User: My antibody Fv covers a surface of strands and loops, including the C-terminal tail, on a CooT family nickel-binding protein from a Candidatus Bathyarchaeota archaeon.

Target: MCLLKVYVDNPKTGERKLIADNVALIAIDGGNIRILNVEAEEKTLQNMRLTLIDALNSTVILEHSRIV

Starting Fv: VH: QVQLPESGPRLVKPSETLSLTCSVSGESISSRNFGGTWIRQHPGKGLEWIGNIYANGRTNYSPSLKTRLTISIDTSKNQFYLRLNSATAADTAVYYCARESEYSDRSRGYYDFSVVWGQGTTVTVSS VL: DIVMTQSPLSLPVTPGEPASISCRSSQSLVDEFDFILLDWYLQKPGQSPQLLIYLASDRASGVPDRFSGSGSGTYFTLKISRVEAEDVGVYYCMQVLQLPFTFGQGTKVEIK

Folding the sequences together gives this model.
């Protein structure tokens, strides 16, 4: 079973940075994206928009957004 | 061509509520890429950010104003609003609304951010 | 609050010559994902402000390429490679990293 990898893309450069792996949950709540891994470690991200879920590769892509 | 006329009473008495409307034309404010912002400029001074609102209704307020401040949106009328309670002479300013929008296309590595401001309206708080 | 300090406050210019405006922030404007959350605006006489530069260095649509932005951390520069008469007005930097968002005090550019 493959858990999610979460990346942030830089829309200007196309650079992609891994910010979390082994992610079990992603919740979108009021302009916040909460990421929870299997060890119950949590990251809360602001100014991010979810742009892609690639289920076959267990990958989630976020982008910076000025308007969330 | 997006336009954002501000409207509301130009003279407000002390202790009363300052209320302004930003009417957006040329695009829908229910777009997921919409941000509405209020800014003011005191006489002879620079710019002061007041607060913003997004299409989903989420707001951010300047801490110095937040106890008196409400920003709201009505997507069916394509308008967003400023309400500032308990006005004082210190609230005399030119008030601007602004629309922020962004667009990205990951397949082309393209990103664009734009801001359009209204023409501004002068509000005077005086007896 | 993040304090934004511009220099100079007044900048007389001659058309055809370069101009440079600086902006300093009281804290770094680089976020945890390396985005630089600094914008530049121009308010021409009698007009509303217009966006020139966002993310420290990106020109807004329709802005001439004689305008360029640079800098990171706490020090930022707006440059006009060859000033034109239409470039007069008050230039503001604005940080959008941390609430409340704040502007510099403005730099008035005028033809000498």
């Amino acid at each position: 079973m493959c858990l999610l990898k979460v990346y942030v893309d830089n829309p200007k450069t196309g650079e992609r940075k891994l910010i979390a792996d082994n992610v079990a949950l992603i919740a979108i709540d009021g302009g916040n994206i909460r990421i929870l891994n299997v060890e119950a470690e949590e990251k809360t991200l602001q100014n991010m928009r979810l742009t892609l879920i690639d289920a076959l590769n267990s990958t989630v892509i976020l982008e910076h957004s000025r308007i969330v | 061509q997006v336009q954002l006329p501000e409207s509301g009473p130009r003279l407000v008495k002390p202790s009363e509520t300052l209320s302004l409307t930003c009417s957006v034309s040329g695009e829908s404010i229910s777009s997921r890429n919409f941000g509405g912002t209020w800014i003011r400029q005191h006489p002879g001074k620079g710019l002061e950010w007041i607060g913003n609102i997004y299409a989903n209704g989420r707001t951010n307020y300047s801490p110095s104003l937040k106890t008196r401040l409400t920003i709201s949106i009505d997507t069916s009328k394509n308008q967003f609003y400023l309400r500032l309670n308990s006005a004082t002479a210190a609230d005399t300013a030119v008030y601007y609304c602004a629309r922020e929008s962004e667009y990205s296309d990951r397949s082309r590595g393209y990103y664009d951010f734009s801001v359009v401001w209204g023409q501004g309206t002068t509000v005077t708080v005086s007896s | 609050d993040i304090v934004m300090t511009q220099s100079p406050l007044s900048l007389p210019v001659t058309p055809g010559e370069p101009a440079s405006i600086s902006c300093r922030s009281s804290q770094s404007l680089v976020d945890e994902f390396d985005f630089i959350l600094l914008d530049w605006y121009l308010q021409k006489p009698g007009q509303s402000p217009q966006l020139l530069i966002y993310l420290a260095s990106d020109r807004a649509s329709g802005v001439p390429d004689r305008f360029s932005g640079s800098g990171s951390g706490t020090y930022f520069t707006l440059k006009i490679s060859r000033v034109e008469a239409e470039d007069v007005g008050v230039y503001y930097c604005m940080q959008v990293l941390q609430l409340p968002f704040t502007f510099g005090q403005g730099t008035k550019v005028e033809i000498k």

How should I read the comparisons?

Reply: All structures and mutation effects are inferred computationally, not measured. Each design modifies the incumbent, the best so far, and is compared with it. Binder residues carry VH or VL, unlabelled residues are the target's, and numbering is sequential along each chain.

User: Tell me whether VL Phe35Asn affects binding. This CDR-L1 phenylalanine rests against Asn10 and His64.

Reply: It seems to: predicted binding improves, making this the incumbent. The asparagine hydrogen-bonds to Asn10, while VL Glu32 gains bonds to His64 and the Lys17 backbone. These polar contacts may explain the gain.

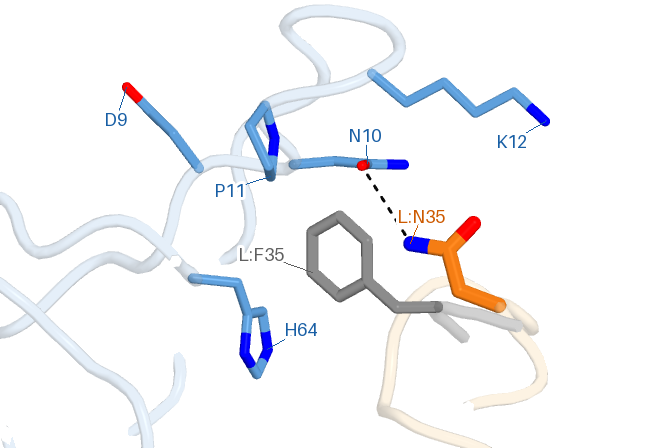
VL Phe35Asn near Asn10 and His64, with the old side chain gray, the new one orange and target residues blue. Dashes in these pictures mark polar contacts in a single prediction; the text counts only contacts that most of the models share.

User: Predict the outcome of VL Phe33Tyr on complex formation. The ring currently contacts Val8, Asp9, Asn10, Glu15, Lys17 and His64.

Reply: Complex formation is predicted to be strongly disfavoured. The binder shifts, the tyrosine lies against Leu45 and Met48, and hydrogen bonds to Pro11 and Lys17 disappear. The added hydroxyl may be hard to accommodate beside this hydrophobic patch.

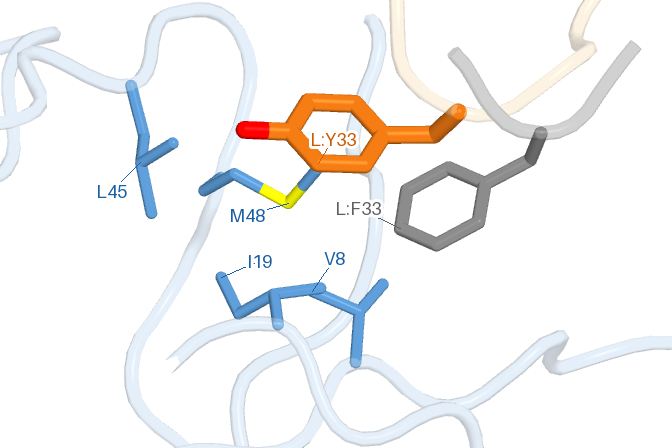
VL Phe33Tyr near Val8, Ile19, Leu45 and Met48, with the old binder overlaid on the new pose.

User: Would VH Gly35Ala/VL Leu37Tyr be worth keeping? The CDR-H1 glycine grazes Ile67, and the CDR-L1 leucine has no consistent contact.

Reply: Yes, modelled binding improves, and both mutations carry forward. The pose moves, the alanine meets Ile67, and the tyrosine hydrogen-bonds to Asn47 and His64. A methyl suits the hydrophobic isoleucine, and the longer tyrosine can reach polar partners, so either could be responsible.

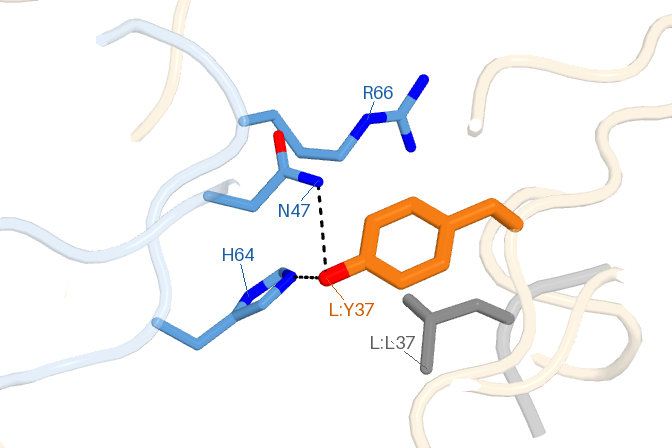
VL Leu37Tyr beside Asn47, His64 and Arg66.

User: Does VH Glu102Asp/VH Tyr103Thr/VL Asn35Trp affect binding? In CDR-H3, the glutamate touches Ile67 and hydrogen-bonds to Ser65 and the Arg66 backbone, while the tyrosine lacks a stable partner. The asparagine now leans on His64.

Reply: It seems to: computed binding improves, giving a new incumbent. The aspartate preserves the glutamate's contacts, and the threonine stays unengaged. The tryptophan spans Pro11, Lys12 and His64, and VL Glu32 gains a salt bridge to Lys43. The broad indole is a plausible contributor, though its effect is not isolated.

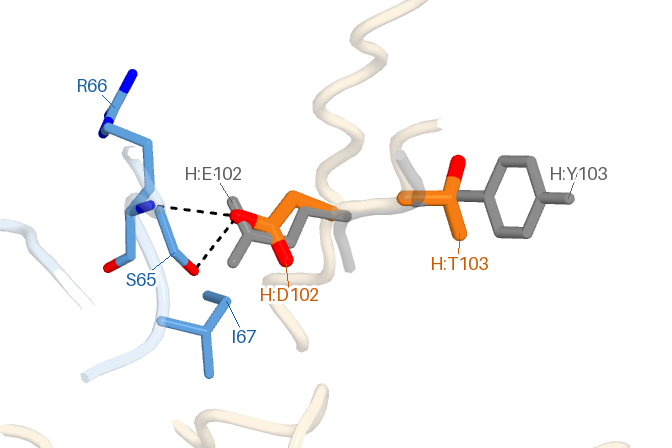
VH Glu102Asp/VH Tyr103Thr with Ser65, Arg66 and Ile67.

User: Predict how VH Arg32Thr/VL Trp35Phe affects complex formation. The arginine sits against the like-charged Arg49, and the tryptophan covers Pro11, Lys12 and His64.

Reply: The complex is predicted to be disfavoured. The threonine only brushes Ile67, and the phenylalanine contacts Met48 and His64. VH Asp102 gains a salt bridge to Arg49, but losing the ring's reach to Pro11 and Lys12 may outweigh that.

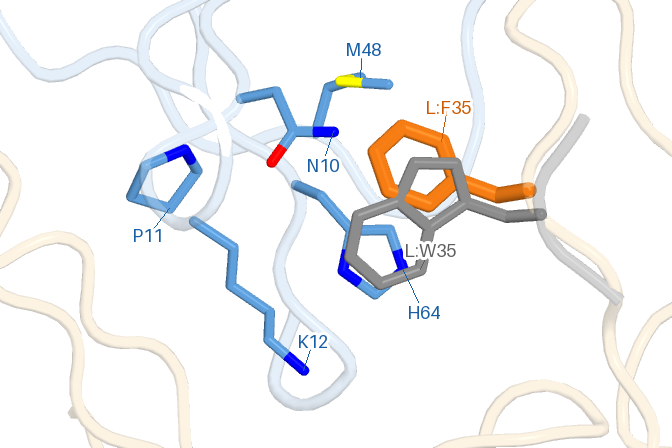
VL Trp35Phe among Pro11, Lys12, Met48 and His64.

User: If VH Tyr111Asn were adopted, would it be worth keeping? This CDR-H3 tyrosine contacts Pro11, Lys12 and His64 and hydrogen-bonds to the Arg66 backbone.

Reply: No, predicted binding declines sharply. The asparagine retains only Pro11, and bonds to the Gly14 and Gly30 backbones vanish elsewhere. It is probably too short to bridge the Pro11 loop and the tail.

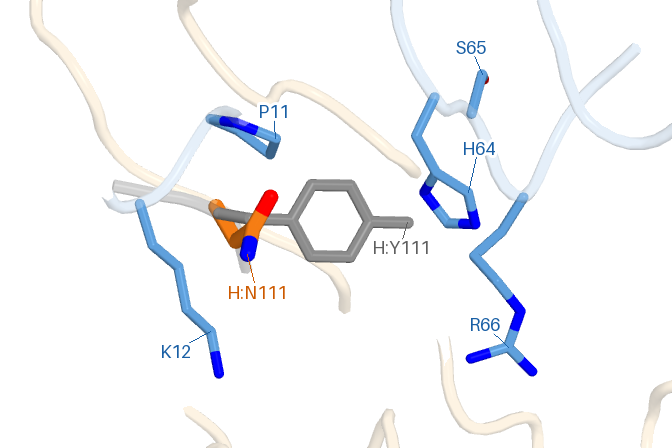
VH Tyr111Asn with Pro11, Lys12, His64 and Arg66.

User: Tell me whether VL Asp39Ile affects binding. The aspartate forms a salt bridge with Arg66.

Reply: It seems to: expected binding weakens greatly, and no reliable bound arrangement emerges. Isoleucine presumably leaves the charge on Arg66 uncompensated.

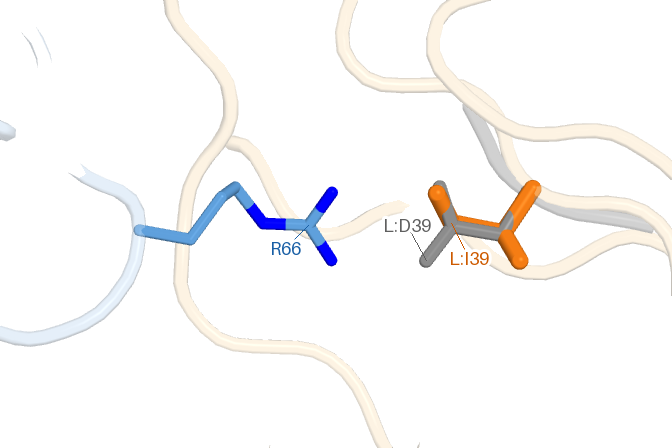
VL Asp39Ile near Arg66, with the variant overlaid on the earlier pose.

User: What would VH Gly109Leu do to complex formation? This CDR-H3 glycine skims Pro11 and Lys12.

Reply: It is predicted to leave complex formation essentially unaffected, so the incumbent stays. The leucine reaches Thr13, while VL Tyr37 loses its hydrogen bond to His64. The gains and losses may cancel.

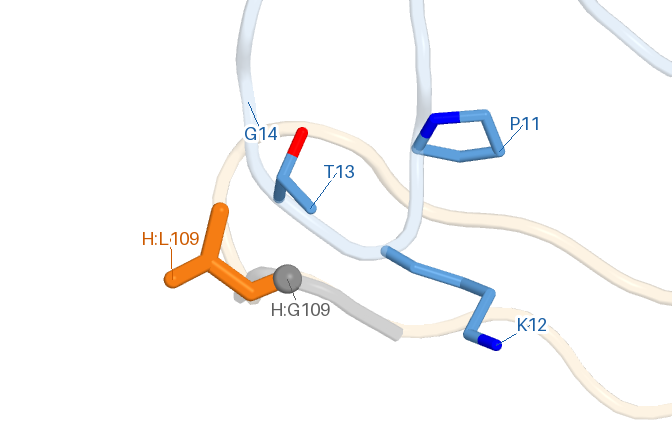
VH Gly109Leu beside Pro11, Lys12, Thr13 and Gly14.

User: Would VH Phe113Glu/VL Tyr37Ser be worth adopting? Both rings lie against Arg66, and the tyrosine also bonds to Asn47 and His64.

Reply: No, computed binding falls steeply, and the binder's placement becomes uncertain. Stripping two aromatic surfaces from Arg66 probably costs more than an added negative charge can repay, though the mutations cannot be judged separately.

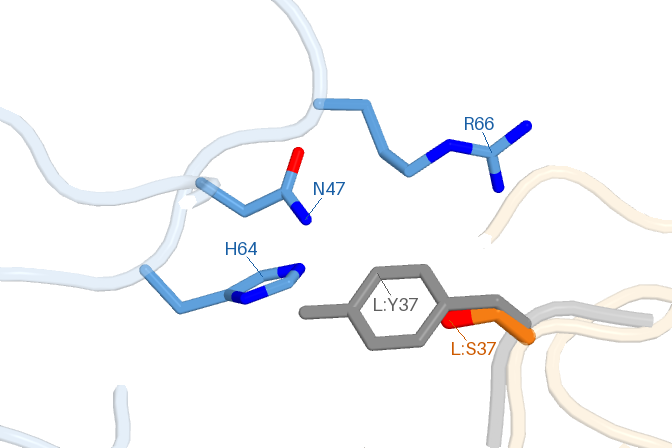
VL Tyr37Ser near Asn47, His64 and Arg66, with the variant overlaid on the earlier pose.

User: Does VL Glu32Asp/VL Leu97Phe affect binding? The glutamate pairs with Lys43, and the CDR-L3 leucine just reaches Gln46.

Reply: It doesn't appear to in the predictions, and neither mutation is kept. The shorter aspartate loses the salt bridge, and the phenylalanine remains peripheral. The Lys43 pairing therefore looks dispensable.

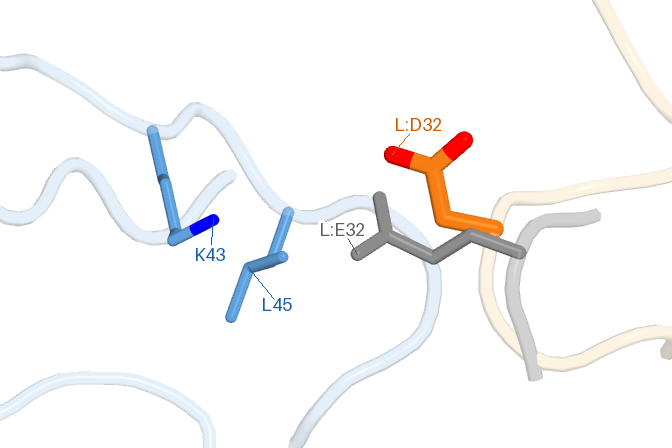
VL Glu32Asp near Lys43 and Leu45.

User: Predict the outcome of VH Ser104Pro/VL Phe33Leu. The serine touches Pro11 and hydrogen-bonds to Glu63, while the phenylalanine now nestles among Val8, Ile19, Leu45 and Met48.

Reply: Complex formation is predicted to be disfavoured. The proline merely grazes Arg49, the leucine keeps only Leu45 and Met48, and VH Arg106 loses its hold on Gly14. The missing hydroxyl, a constrained CDR-H3 or reduced hydrophobic coverage could each contribute.

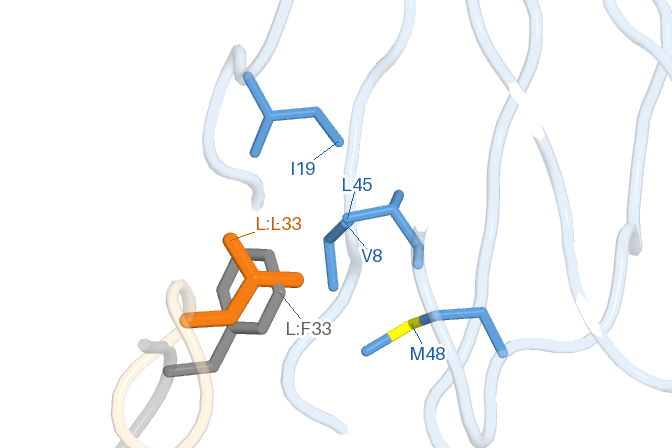
VL Phe33Leu among Val8, Ile19, Leu45 and Met48.

User: Is VH Ser101Arg/VL Asp39Trp worth keeping? The serine has marginal contact with Ile67, and the aspartate pairs with Arg66.

Reply: No, modelled binding declines severely. Both new side chains make only glancing contact, the binder shifts, and VH Tyr54 no longer stacks against Ile67 and Val68. As with isoleucine at VL position 39, the lost salt bridge is a likely cause, although added bulk may also matter.

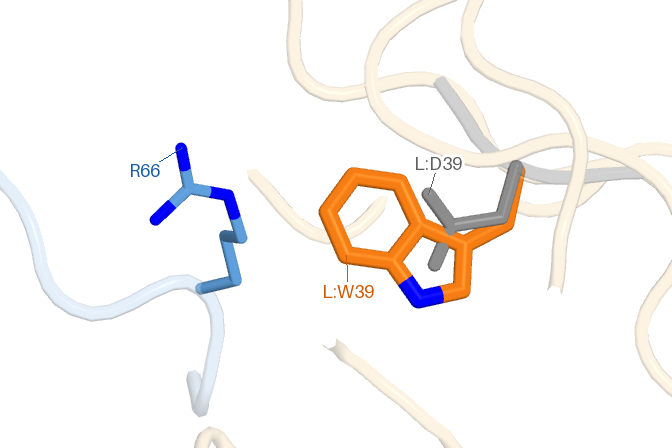
VL Asp39Trp near Arg66, with the old binder overlaid on the new pose.

User: Tell me whether VH Arg32Gly/VH Phe113Tyr/VL Trp35Phe affects binding. The arginine meets Arg49, the phenylalanine meets Arg66, and the tryptophan spans Pro11, Lys12 and His64.

Reply: It seems to: predicted binding weakens. The glycine leaves Arg49, and the tyrosine adds a hydrogen bond to Arg66. VL Phe35 again settles on Met48 and His64, while VH Tyr110 and VH Tyr111 lose contacts with Pro11. A looser grip on that loop is a plausible explanation.

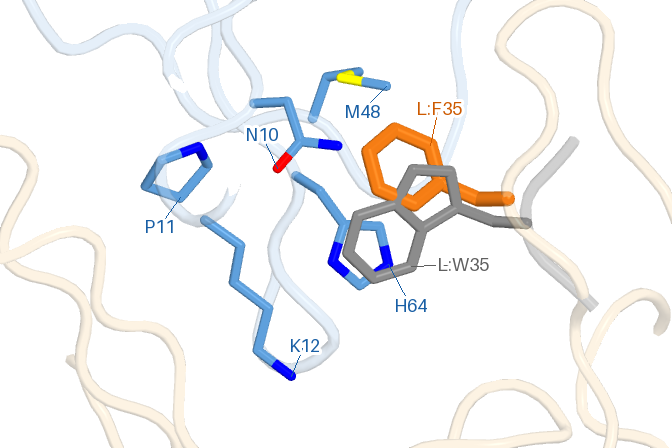
VL Trp35Phe with Pro11, Lys12, Met48 and His64.

User: Predict how VH Gly109Asp/VL Phe33Pro/VL Tyr37Leu affects complex formation. The glycine skims Pro11 and Lys12, the phenylalanine covers the patch around Leu45, and the tyrosine engages Asn47, His64 and Arg66.

Reply: The complex is predicted to be heavily disfavoured. In an altered pose, neither the aspartate nor the leucine finds a lasting partner. The proline touches Val8 and Lys17, and its backbone bonds to Asn10. Removing two well-connected rings probably accounts for much of the loss.

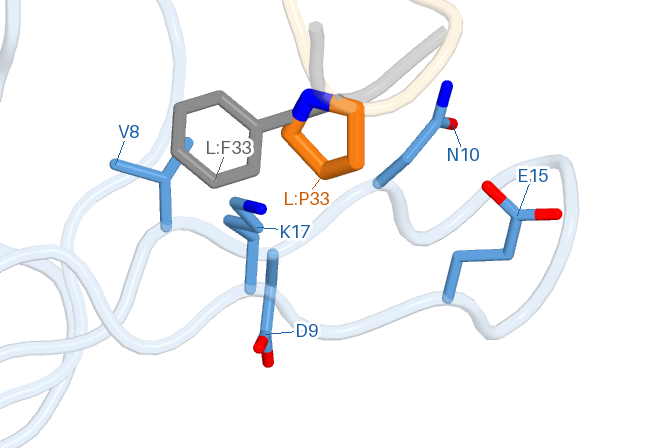
VL Phe33Pro near Val8, Asn10 and Lys17, with the old binder overlaid on the new pose.

User: If VH Arg32Trp were adopted, would it be worth keeping? This CDR-H1 arginine rests against Arg49.

Reply: Not especially; predicted binding barely changes, and the incumbent stays. The tryptophan also lies against Arg49, suggesting that the neighbouring positive charges cost little.

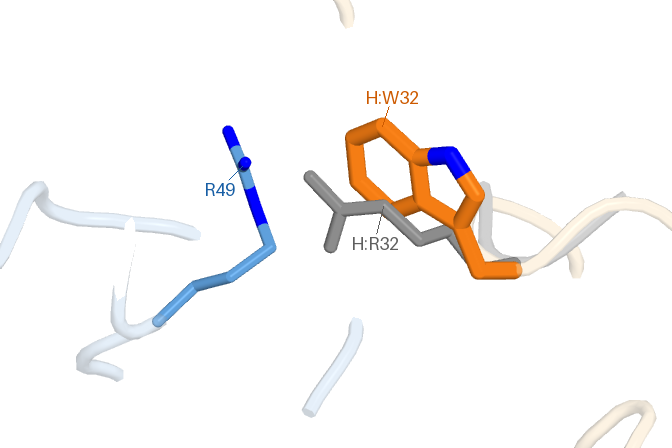
VH Arg32Trp beside Arg49.

User: Which design is best overall?

Reply: The incumbent carrying VH Gly35Ala/VH Glu102Asp/VH Tyr103Thr/VL Phe35Trp/VL Leu37Tyr. It is predicted to bind far better than the starting Fv, with a confidently modelled interface.

Its sequence: VH: QVQLPESGPRLVKPSETLSLTCSVSGESISSRNFAGTWIRQHPGKGLEWIGNIYANGRTNYSPSLKTRLTISIDTSKNQFYLRLNSATAADTAVYYCARESDTSDRSRGYYDFSVVWGQGTTVTVSS VL: DIVMTQSPLSLPVTPGEPASISCRSSQSLVDEFDWIYLDWYLQKPGQSPQLLIYLASDRASGVPDRFSGSGSGTYFTLKISRVEAEDVGVYYCMQVLQLPFTFGQGTKVEIK

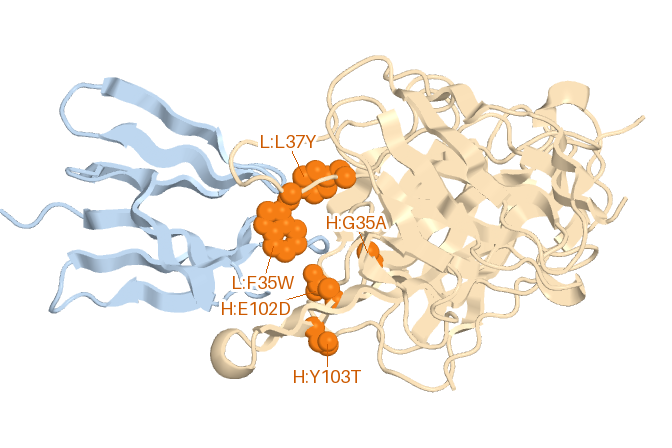
The whole final complex, with the target pale blue, the binder pale orange and side chains that differ from the start as orange spheres.

User: What does this target want from a binder?

Reply: The predictions favour surrounding Arg66 with an acid, VL Asp39, and the rings of VH Phe113 and VL Tyr37. They also favour large aromatics, VH Tyr111 and VL Trp35, bridging Pro11, Lys12 and His64, with VL Phe33 on the hydrophobic patch formed by Val8, Ile19, Leu45 and Met48. In support, VH Ala35 and VH Tyr54 cover Ile67, while the short polar VH Asp102 and VH Ser104 bond to Ser65 and Glu63 respectively.

Single mutations argue against removing the charge of VL Asp39, shrinking VH Tyr111 or adding a hydroxyl to VL Phe33. The other preferences rest on combined mutations or contacts alone and are less certain. Reaching Thr13, pairing with Lys43 and removing the positive charge beside Arg49 appear to matter little for predicted binding.